# Binder variants against a JAB domain-containing protein

The target was a JAB domain-containing protein from Methylobacteriaceae.

Target sequence: MPRLRAGRVILQFGDGGLILLAPSVEAAVARFLSDAEIRLEAGGIFVGSHRGPHVEITACTTPLPRDVRRPTLFDRRDPGHSAAALEAWTRSGGTETFVGEWHTHPVDDPMPSGLDRRTWASIMGRVPDPVVFLIAGRRSVWCAHGWRGELRRAAVLDGE

Starting binder: MKTDLSREILKIIFRAAQELHKNGITMDDLPPLRGNKEVEEALELALEFVEKGKTVEEFIKEAR

Structure prediction before any mutation:
Amino acid sequence: MPRLRAGRVILQFGDGGLILLAPSVEAAVARFLSDAEIRLEAGGIFVGSHRGPHVEITACTTPLPRDVRRPTLFDRRDPGHSAAALEAWTRSGGTETFVGEWHTHPVDDPMPSGLDRRTWASIMGRVPDPVVFLIAGRRSVWCAHGWRGELRRAAVLDGE
Amino acid sequence: MKTDLSREILKIIFRAAQELHKNGITMDDLPPLRGNKEVEEALELALEFVEKGKTVEEFIKEAR
């Protein structure tokens, strides 16, 4: 399989579906994994487009003033997240939109909580399109492609 | 209808409403807004104003 461009994080789920994170998105999430930031969970939404079975993630939001950040919880409440998705949709003529969400856990190798899974089930029940769910930790990410109430784990592809 | 949404966010919402109207897309067909009720309600109002030919400034005045 040919590798995609260097500097982009690529994850694979199922038989070949890809989740493509732009370097700027990876960098934005990584800022919240520093020693100074990681104690409180951070998060946001992913913006991008669906390309057949693949999801290209080109932008994200990060914590905003009305959001709640706790050591064990990130609760996305600020209207700026929804507004960012609307702005992308309008600016792109309908091709870019909400495609997922991310948050951090203050651990090396994160796993979803029961609350995470319940929240994700609710999101999947409200959207017709697949949704990317990503939890970032110090050392690794936990990522899944959510579709029609089911999660399929996605794993980072080796960039060799 | 009164909201604490910033002027900047209200302009974004109005532009989205204009795009919905232009393309004949209803809110039921819009990609998901991720559950912010304040944004959703403002978008409904914005769509009403766009349909009646009102300006973004008239919308902002009414929403705030």
């Amino acid at each position: 399989m040919p590798r995609l461009r260097a500097g982009r994080v690529i994850l694979q789920f199922g038989d070949g579906g890809l989740i493509l994170l732009a370097p700027s998105v990876e960098a934005a999430v990584a800022r919240f994994l520093s020693d100074a930031e990681i104690r409180l969970e951070a998060g946001g939404i992913f913006v991008g487009s669906h390309r057949g079975p693949h999801v290209e993630i080109t932008a994200c939001t990060t914590p905003l003033p009305r959001d709640v950040r706790r050591p064990t919880l990130f609760d996305r409440r600020d209207p700026g997240h929804s507004a960012a998705a609307l702005e992308a949709w309008t600016r792109s003529g309908g091709t870019e939109t909400f495609v997922g969400e991310w948050h951090t856990h203050p651990v090396d190798d994160p796993m979803p909580s029961g609350l995470d899974r319940r929240t994700w089930a609710s999101i999947m029940g409200r959207v017709p399109d697949p949704v990317v769910f990503l939890i970032a930790g110090r050392r690794s990410v936990w990522c899944a492609h959510g579709w029609r109430g089911e999660l399929r784990r996605a794993a980072v592809l080796d960039g060799e | 209808m009164k909201t604490d949404l910033s002027r900047e966010i209200l302009k974004i919402i109005f532009r989205a409403a204009q795009e919905l109207h232009k393309n004949g897309i209803t809110m039921d067909d819009l990609p998901p807004l991720r559950g912010n009720k304040e944004v959703e309600e403002a978008l409904e109002l914005a769509l009403e104003f766009v349909e009646k030919g009102k300006t973004v400034e008239e919308f902002i005045k009414e929403a705030r």

Every statement about binding here rests on scoring the interfaces of predicted structures, so neither structures nor outcomes were measured.

## The binder's central loop

In trial 1, G35V was predicted to bind more tightly and was carried forward. The loop glycine had grazed the target's Arg126, whereas valine grazed its Ser82. Valine restricts a backbone more than glycine does, but such faint contacts did not explain the gain.

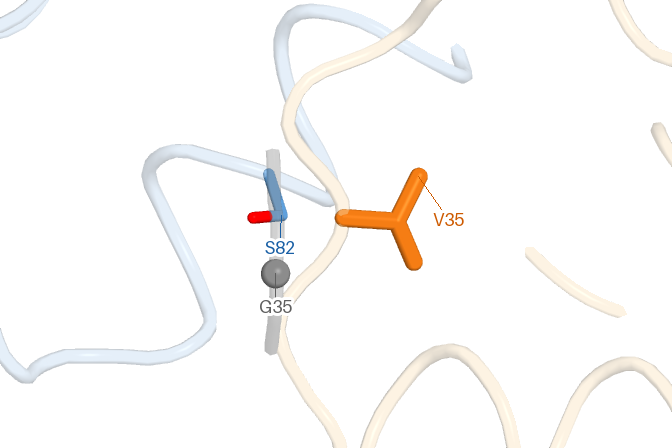
G35V near target Ser82, with the old binder laid onto the new pose, the old residue gray, the new one orange and the target blue. Only one of the repeated predictions is pictured each time, with dashes for its possible hydrogen bonds; a bond that most other predictions lack is treated as absent in the text.

Trial 2, P32D/N36L, had lower predicted affinity than the best design so far and was dropped. Binder Pro32 had rested against target Val127 and Pro128, which aspartate hardly reached. Leu36 kept Asn36's contact with target Pro79 but lacked its backbone hydrogen bond to target Ser82. Either loss could have outweighed the salt bridges gained elsewhere.

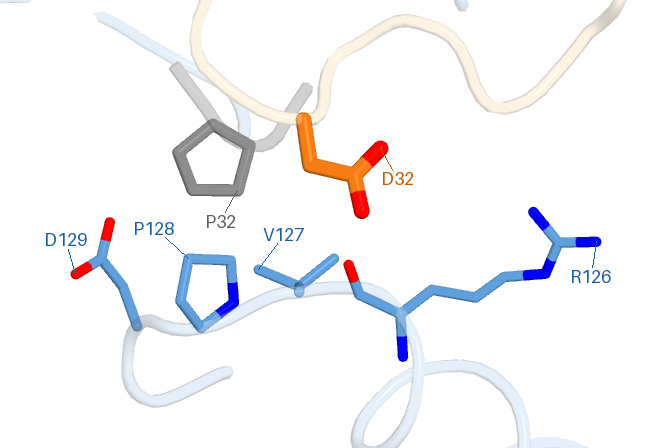
P32D beside target Arg126, Val127, Pro128 and Asp129.

## The first helix and the adjoining loop

Trial 3 made R15L, and predicted affinity fell sharply. Arg15, in the binder's first helix, had lain against target Thr90, while the variant could not be placed reliably. Leucine may suit a partly exposed site poorly, though no dependable contacts were available to check that. Arginine stayed.

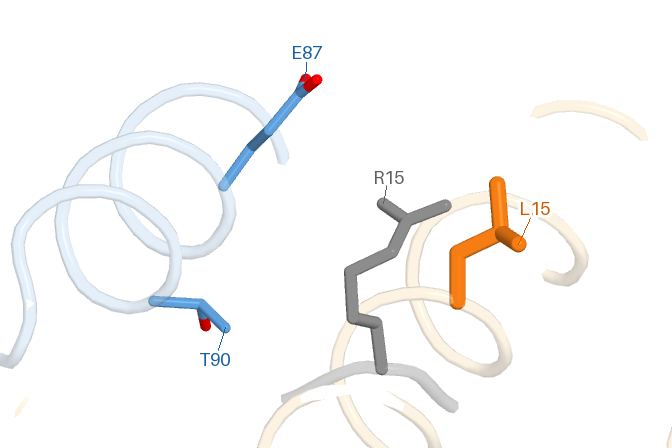
R15L with target Glu87 and Thr90.

L20V, in trial 4, left the score about level and was not adopted. Both side chains met target Trp89 from the first helix, suggesting that a smaller hydrophobic group could cover the ring adequately.

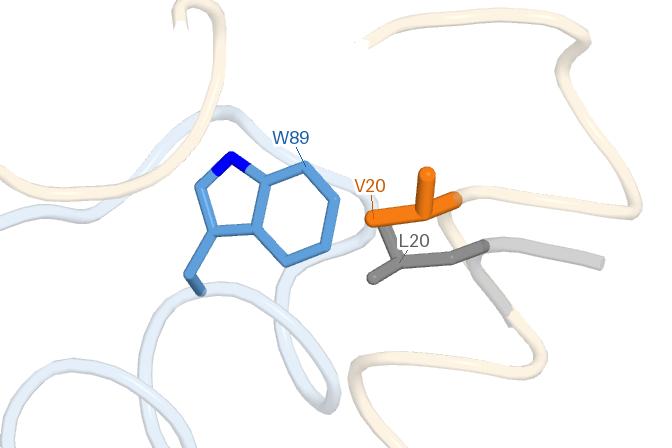
L20V next to target Trp89.

Trial 5, I12K/L33V, was predicted to bind far more weakly and was discarded. In the binder, helical Ile12 had touched target Glu87, and loop residue Leu33 had touched target Leu86. Lysine near a glutamate might look attractive, but the variant's placement was uncertain, and neither change could be blamed separately.

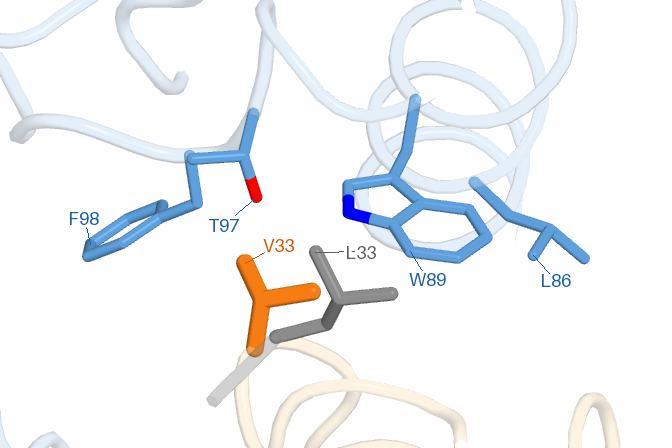
L33V among target Leu86, Trp89, Thr97 and Phe98.

## Around the target's Gly93 and Phe98

Trial 6 combined N23R/R34F, which was far superior by the score and became the best design so far. Late in the binder's first helix, Asn23 had made no lasting contact, whereas the longer arginine hydrogen-bonded to the backbone of target Gly93. In the loop, Arg34 had held a positive charge near target Arg76 and Arg126. Phenylalanine removed that likely repulsion, kept the backbone hydrogen bond to target Ser82 and settled against target Ala85 and Phe98. This trial alone could not divide the credit.

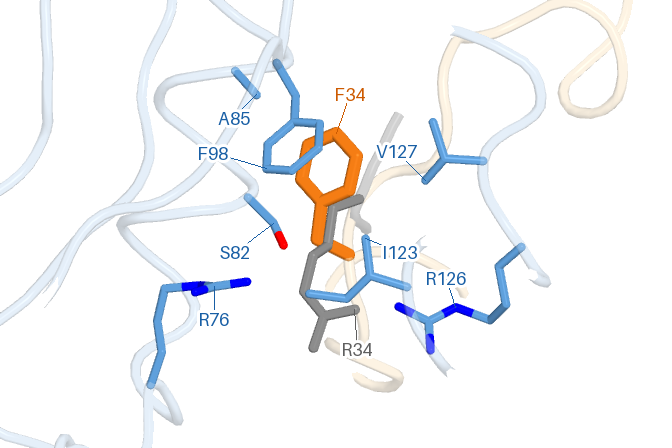
R34F with target Arg76, Ser82, Ala85, Phe98 and Arg126 among its neighbours.

With F34K in trial 7, predicted affinity was lower, so Phe34 remained. Lysine gave up the contacts with target Ser82, Ala85 and Phe98 and only brushed Arg126. It also returned a positive charge to a positive part of the target, a plausible penalty.

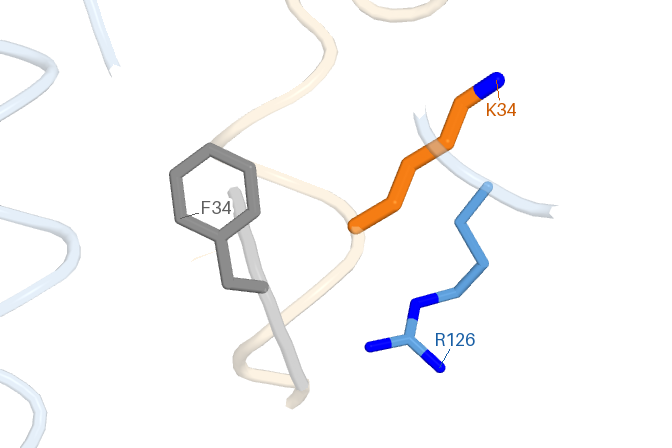
F34K near target Arg126, with the old binder laid onto the new pose.

Trial 8, P31I, was predicted to destabilize the complex greatly and was rejected. Binder Pro31 had nestled against target Trp89 and Thr97, but no trustworthy arrangement emerged with isoleucine. Since isoleucine is also hydrophobic, proline may have mattered for the way its ring shapes the loop.

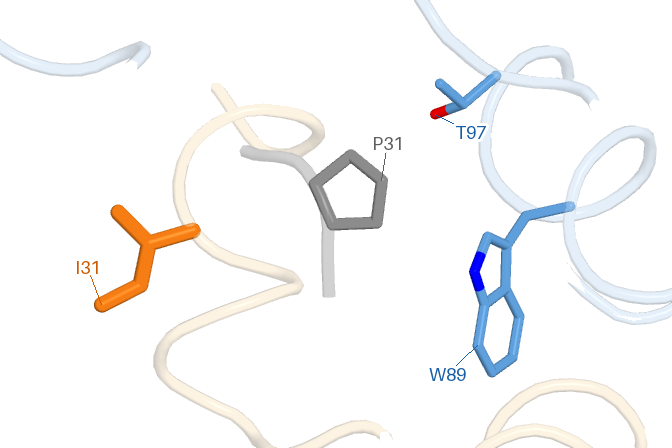
P31I laid onto the earlier design's pose, beside target Trp89 and Thr97.

The pair F34R/V35G, in trial 9, was inferior by the score and was set aside. Binder Arg34 lay against target Arg126 and hydrogen-bonded to its backbone, replacing phenylalanine's contacts with target Ser82, Ala85 and Phe98. Position 35 skimmed the same target arginine before and after. Charge repulsion was again a possible cause, although the changes came together.

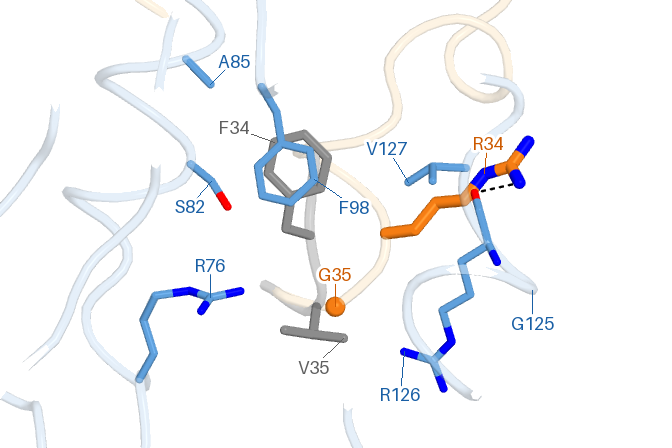
F34R/V35G amid target residues including Arg76, Ser82, Phe98 and Arg126.

Trial 10 made the reversal R23N, which was predicted to bind more weakly. The hydrogen bond to target Gly93 disappeared, and packing shifted elsewhere, with binder Glu19 leaving target Trp89. This isolated a contribution from Arg23, probably through its long reach, and it was retained.

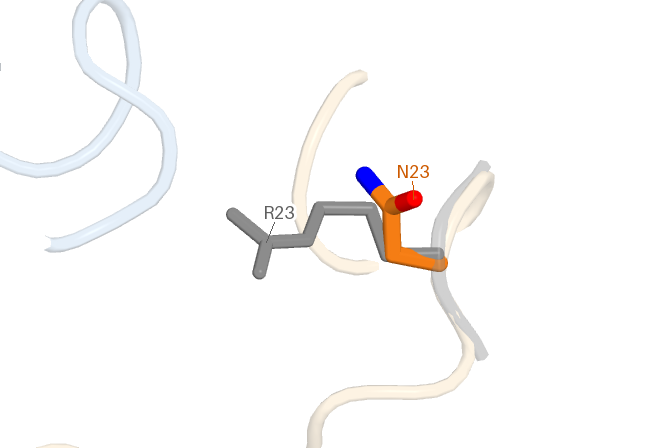
R23N with the old binder laid onto the new pose and no target residue close enough to draw.

F34L followed in trial 11, with predicted affinity essentially unchanged, and Phe34 stayed. Leucine only grazed target Ser82 and lacked the ring's packing against target Ala85 and Phe98. That this cost so little suggested that avoiding positive charge here mattered more than those particular contacts.

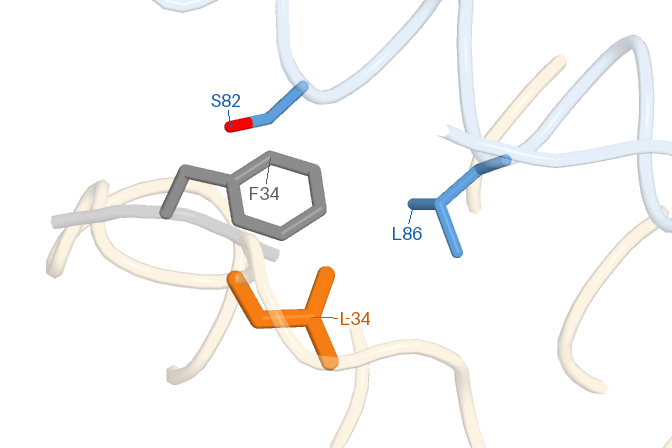
F34L near target Ser82 and Leu86, with the old binder laid onto the new pose.

Trial 12, V35D, scored about the same as the best design so far and was not kept. A marginal contact between the binder's loop and target Arg126 gave way to a salt bridge with target Arg76. Exposed salt bridges often yield little because both partners already interact well with water, which may have applied here.

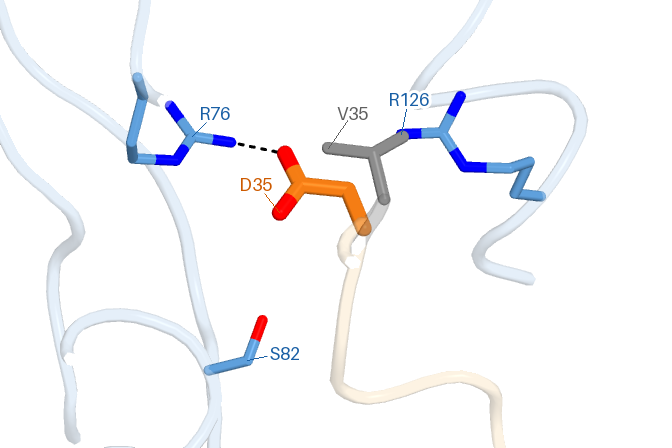
V35D with target Arg76, Ser82 and Arg126.

## The target's Pro79 patch and the central loop

In trial 13, L5M/F34Y made no appreciable difference to predicted affinity and was not taken forward. Near the binder's N-terminus, methionine covered target Pro79 as leucine had. Tyr34 preserved the contacts with target Ser82 and Phe98 while exchanging Ala85 for Arg76, and binder Asp4 gained a salt bridge to target Arg66. Both changes largely conserved side-chain character, consistent with the even result.

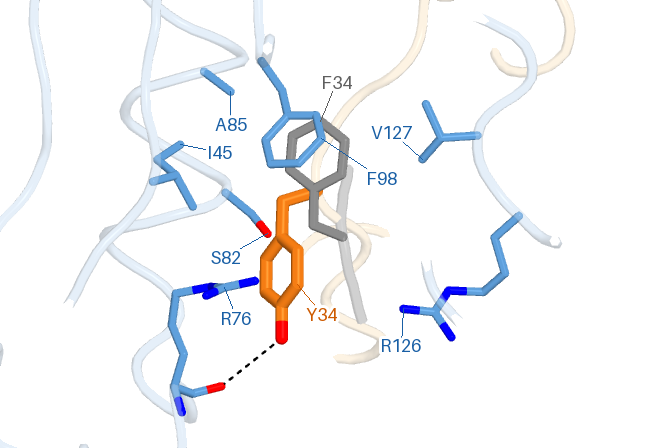
F34Y among target residues including Arg76, Ser82, Ala85 and Phe98.

Trial 14, L33S, was also roughly neutral by the score, leaving Leu33 in place. Leucine had contacted target Leu86 and made a backbone hydrogen bond to target Ser82. Serine instead met target Phe98, while binder Val35 moved against target Arg126. The loop seemed able to compensate by rearranging.

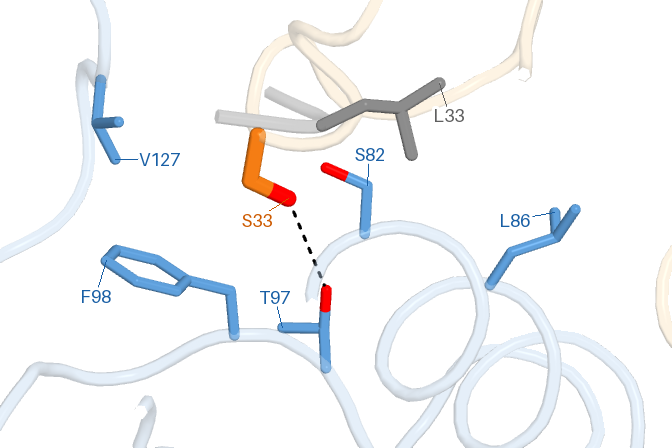
L33S with target Ser82, Leu86, Thr97, Phe98 and Val127.

I9V/E38V, in trial 15, was predicted to destabilize the complex and was dropped. Ile9, in the first helix, had covered target Pro79 and Ala83, whereas the shorter valine scarcely reached target Gly80 and Ala83. In the second helix, Glu38's salt bridge to target Arg66 was lost, and Val38 found no stable partner. Either loss could have been responsible, even though binder Asp4 took up pairing with that arginine.

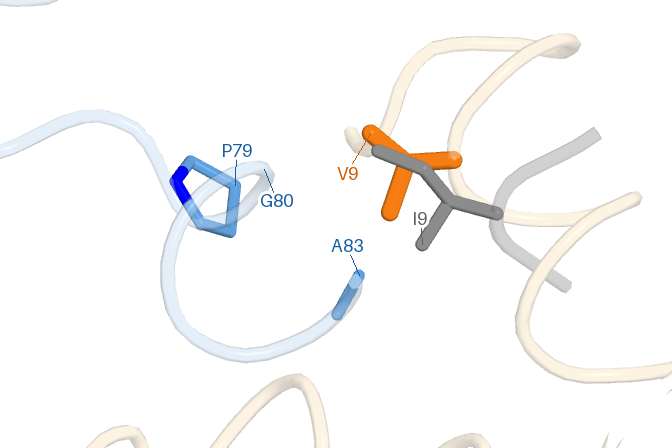
I9V beside target Pro79, Gly80 and Ala83.

Trial 16 introduced F34W, and predicted binding held about steady, so phenylalanine was kept. The larger ring leaned on target Ser82 instead of Ala85 and Phe98. This again suggested that the binder's loop could carry various bulky, uncharged side chains here.

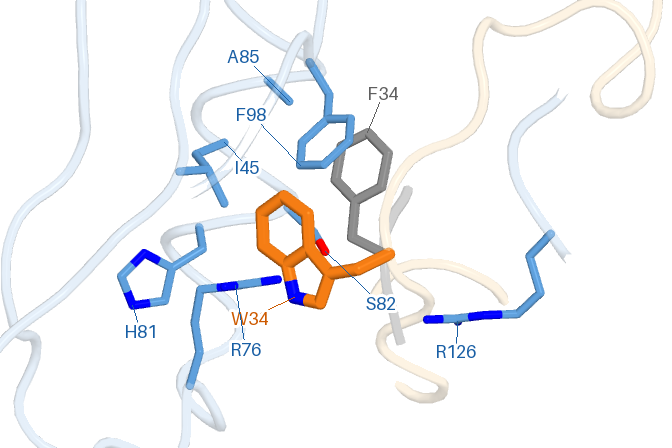
F34W among target residues including His81, Ser82, Ala85 and Phe98.

In trial 17, V35G raised predicted affinity and gave the best design so far. Position 35 still only brushed target Arg126, but binder Asp29 gained a backbone hydrogen bond to target Trp89, and binder Pro31 gained packing against target Ala85 and Leu86. Glycine's flexibility may have let the loop settle more closely. Valine had been favored in trial 1, before N23R/R34F, so the preference apparently depended on the surrounding sequence. The result also pointed to Arg34 as the liability in trial 9.

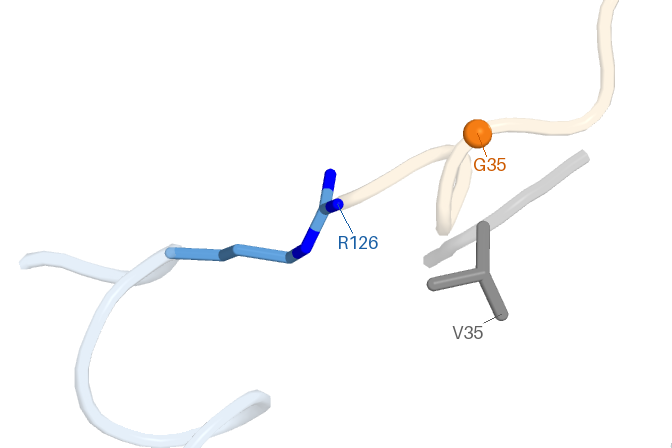
V35G near target Arg126.

Trial 18, L5Q, was far inferior by the score and was rejected. Glutamine still touched target Pro79, but a polar amide probably matched that nonpolar ring less well than leucine or methionine. Farther away, binder Asp29 lost its bond to target Trp89 and binder Pro31 left target Leu86, although binder Phe34 reached target Val127. The local contact alone did not explain so large a drop.

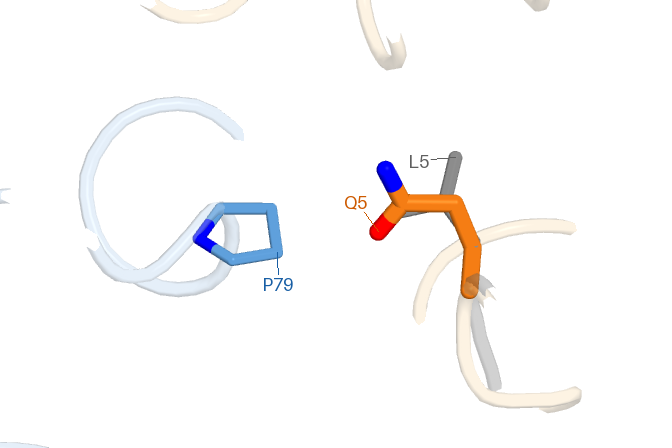
L5Q beside target Pro79.

## The whole interface

The best design overall came from trial 17. It differed from the start only by N23R/R34F and was predicted to bind far more tightly, with a confidently modelled interface.

Final binder: MKTDLSREILKIIFRAAQELHKRGITMDDLPPLFGNKEVEEALELALEFVEKGKTVEEFIKEAR

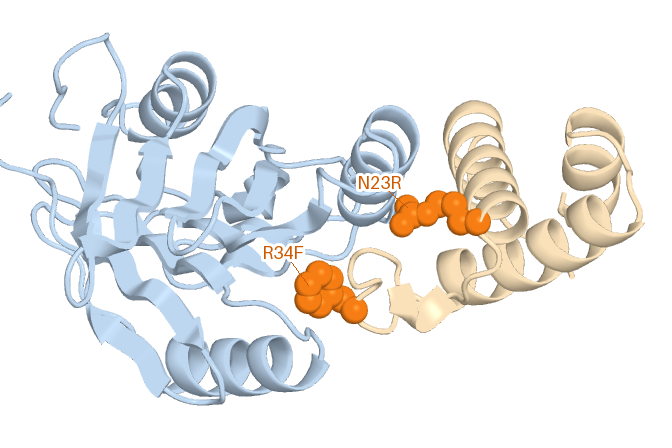
The final complex, with the target pale blue, the binder pale orange and the side chains changed by N23R/R34F as orange spheres.

The predictions favored hydrophobic coverage of the target helix running from Pro79 to Thr90. Binder Leu5, Ile9 and Val39 covered target Pro79, binder Ile12, Ala16 and Leu33 met target Leu86, and binder Leu20, Ile25, Leu30 and Pro31 gathered around target Trp89. Polar contacts flanked this surface, with the long Arg23 reaching the backbone of target Gly93 and Glu38 pairing with target Arg66, although Glu38 was never changed alone.

At binder position 34, near target Phe98 and its neighbouring arginines, they favored an aromatic residue or leucine over lysine or arginine. With Arg23 and Phe34 present, glycine was preferred at 35, while valine at 20 and serine at 33 had been tolerated in earlier designs. The changes most strongly disfavored were glutamine at 5, leucine in place of Arg15, isoleucine in place of Pro31, and the pair I12K/L33V.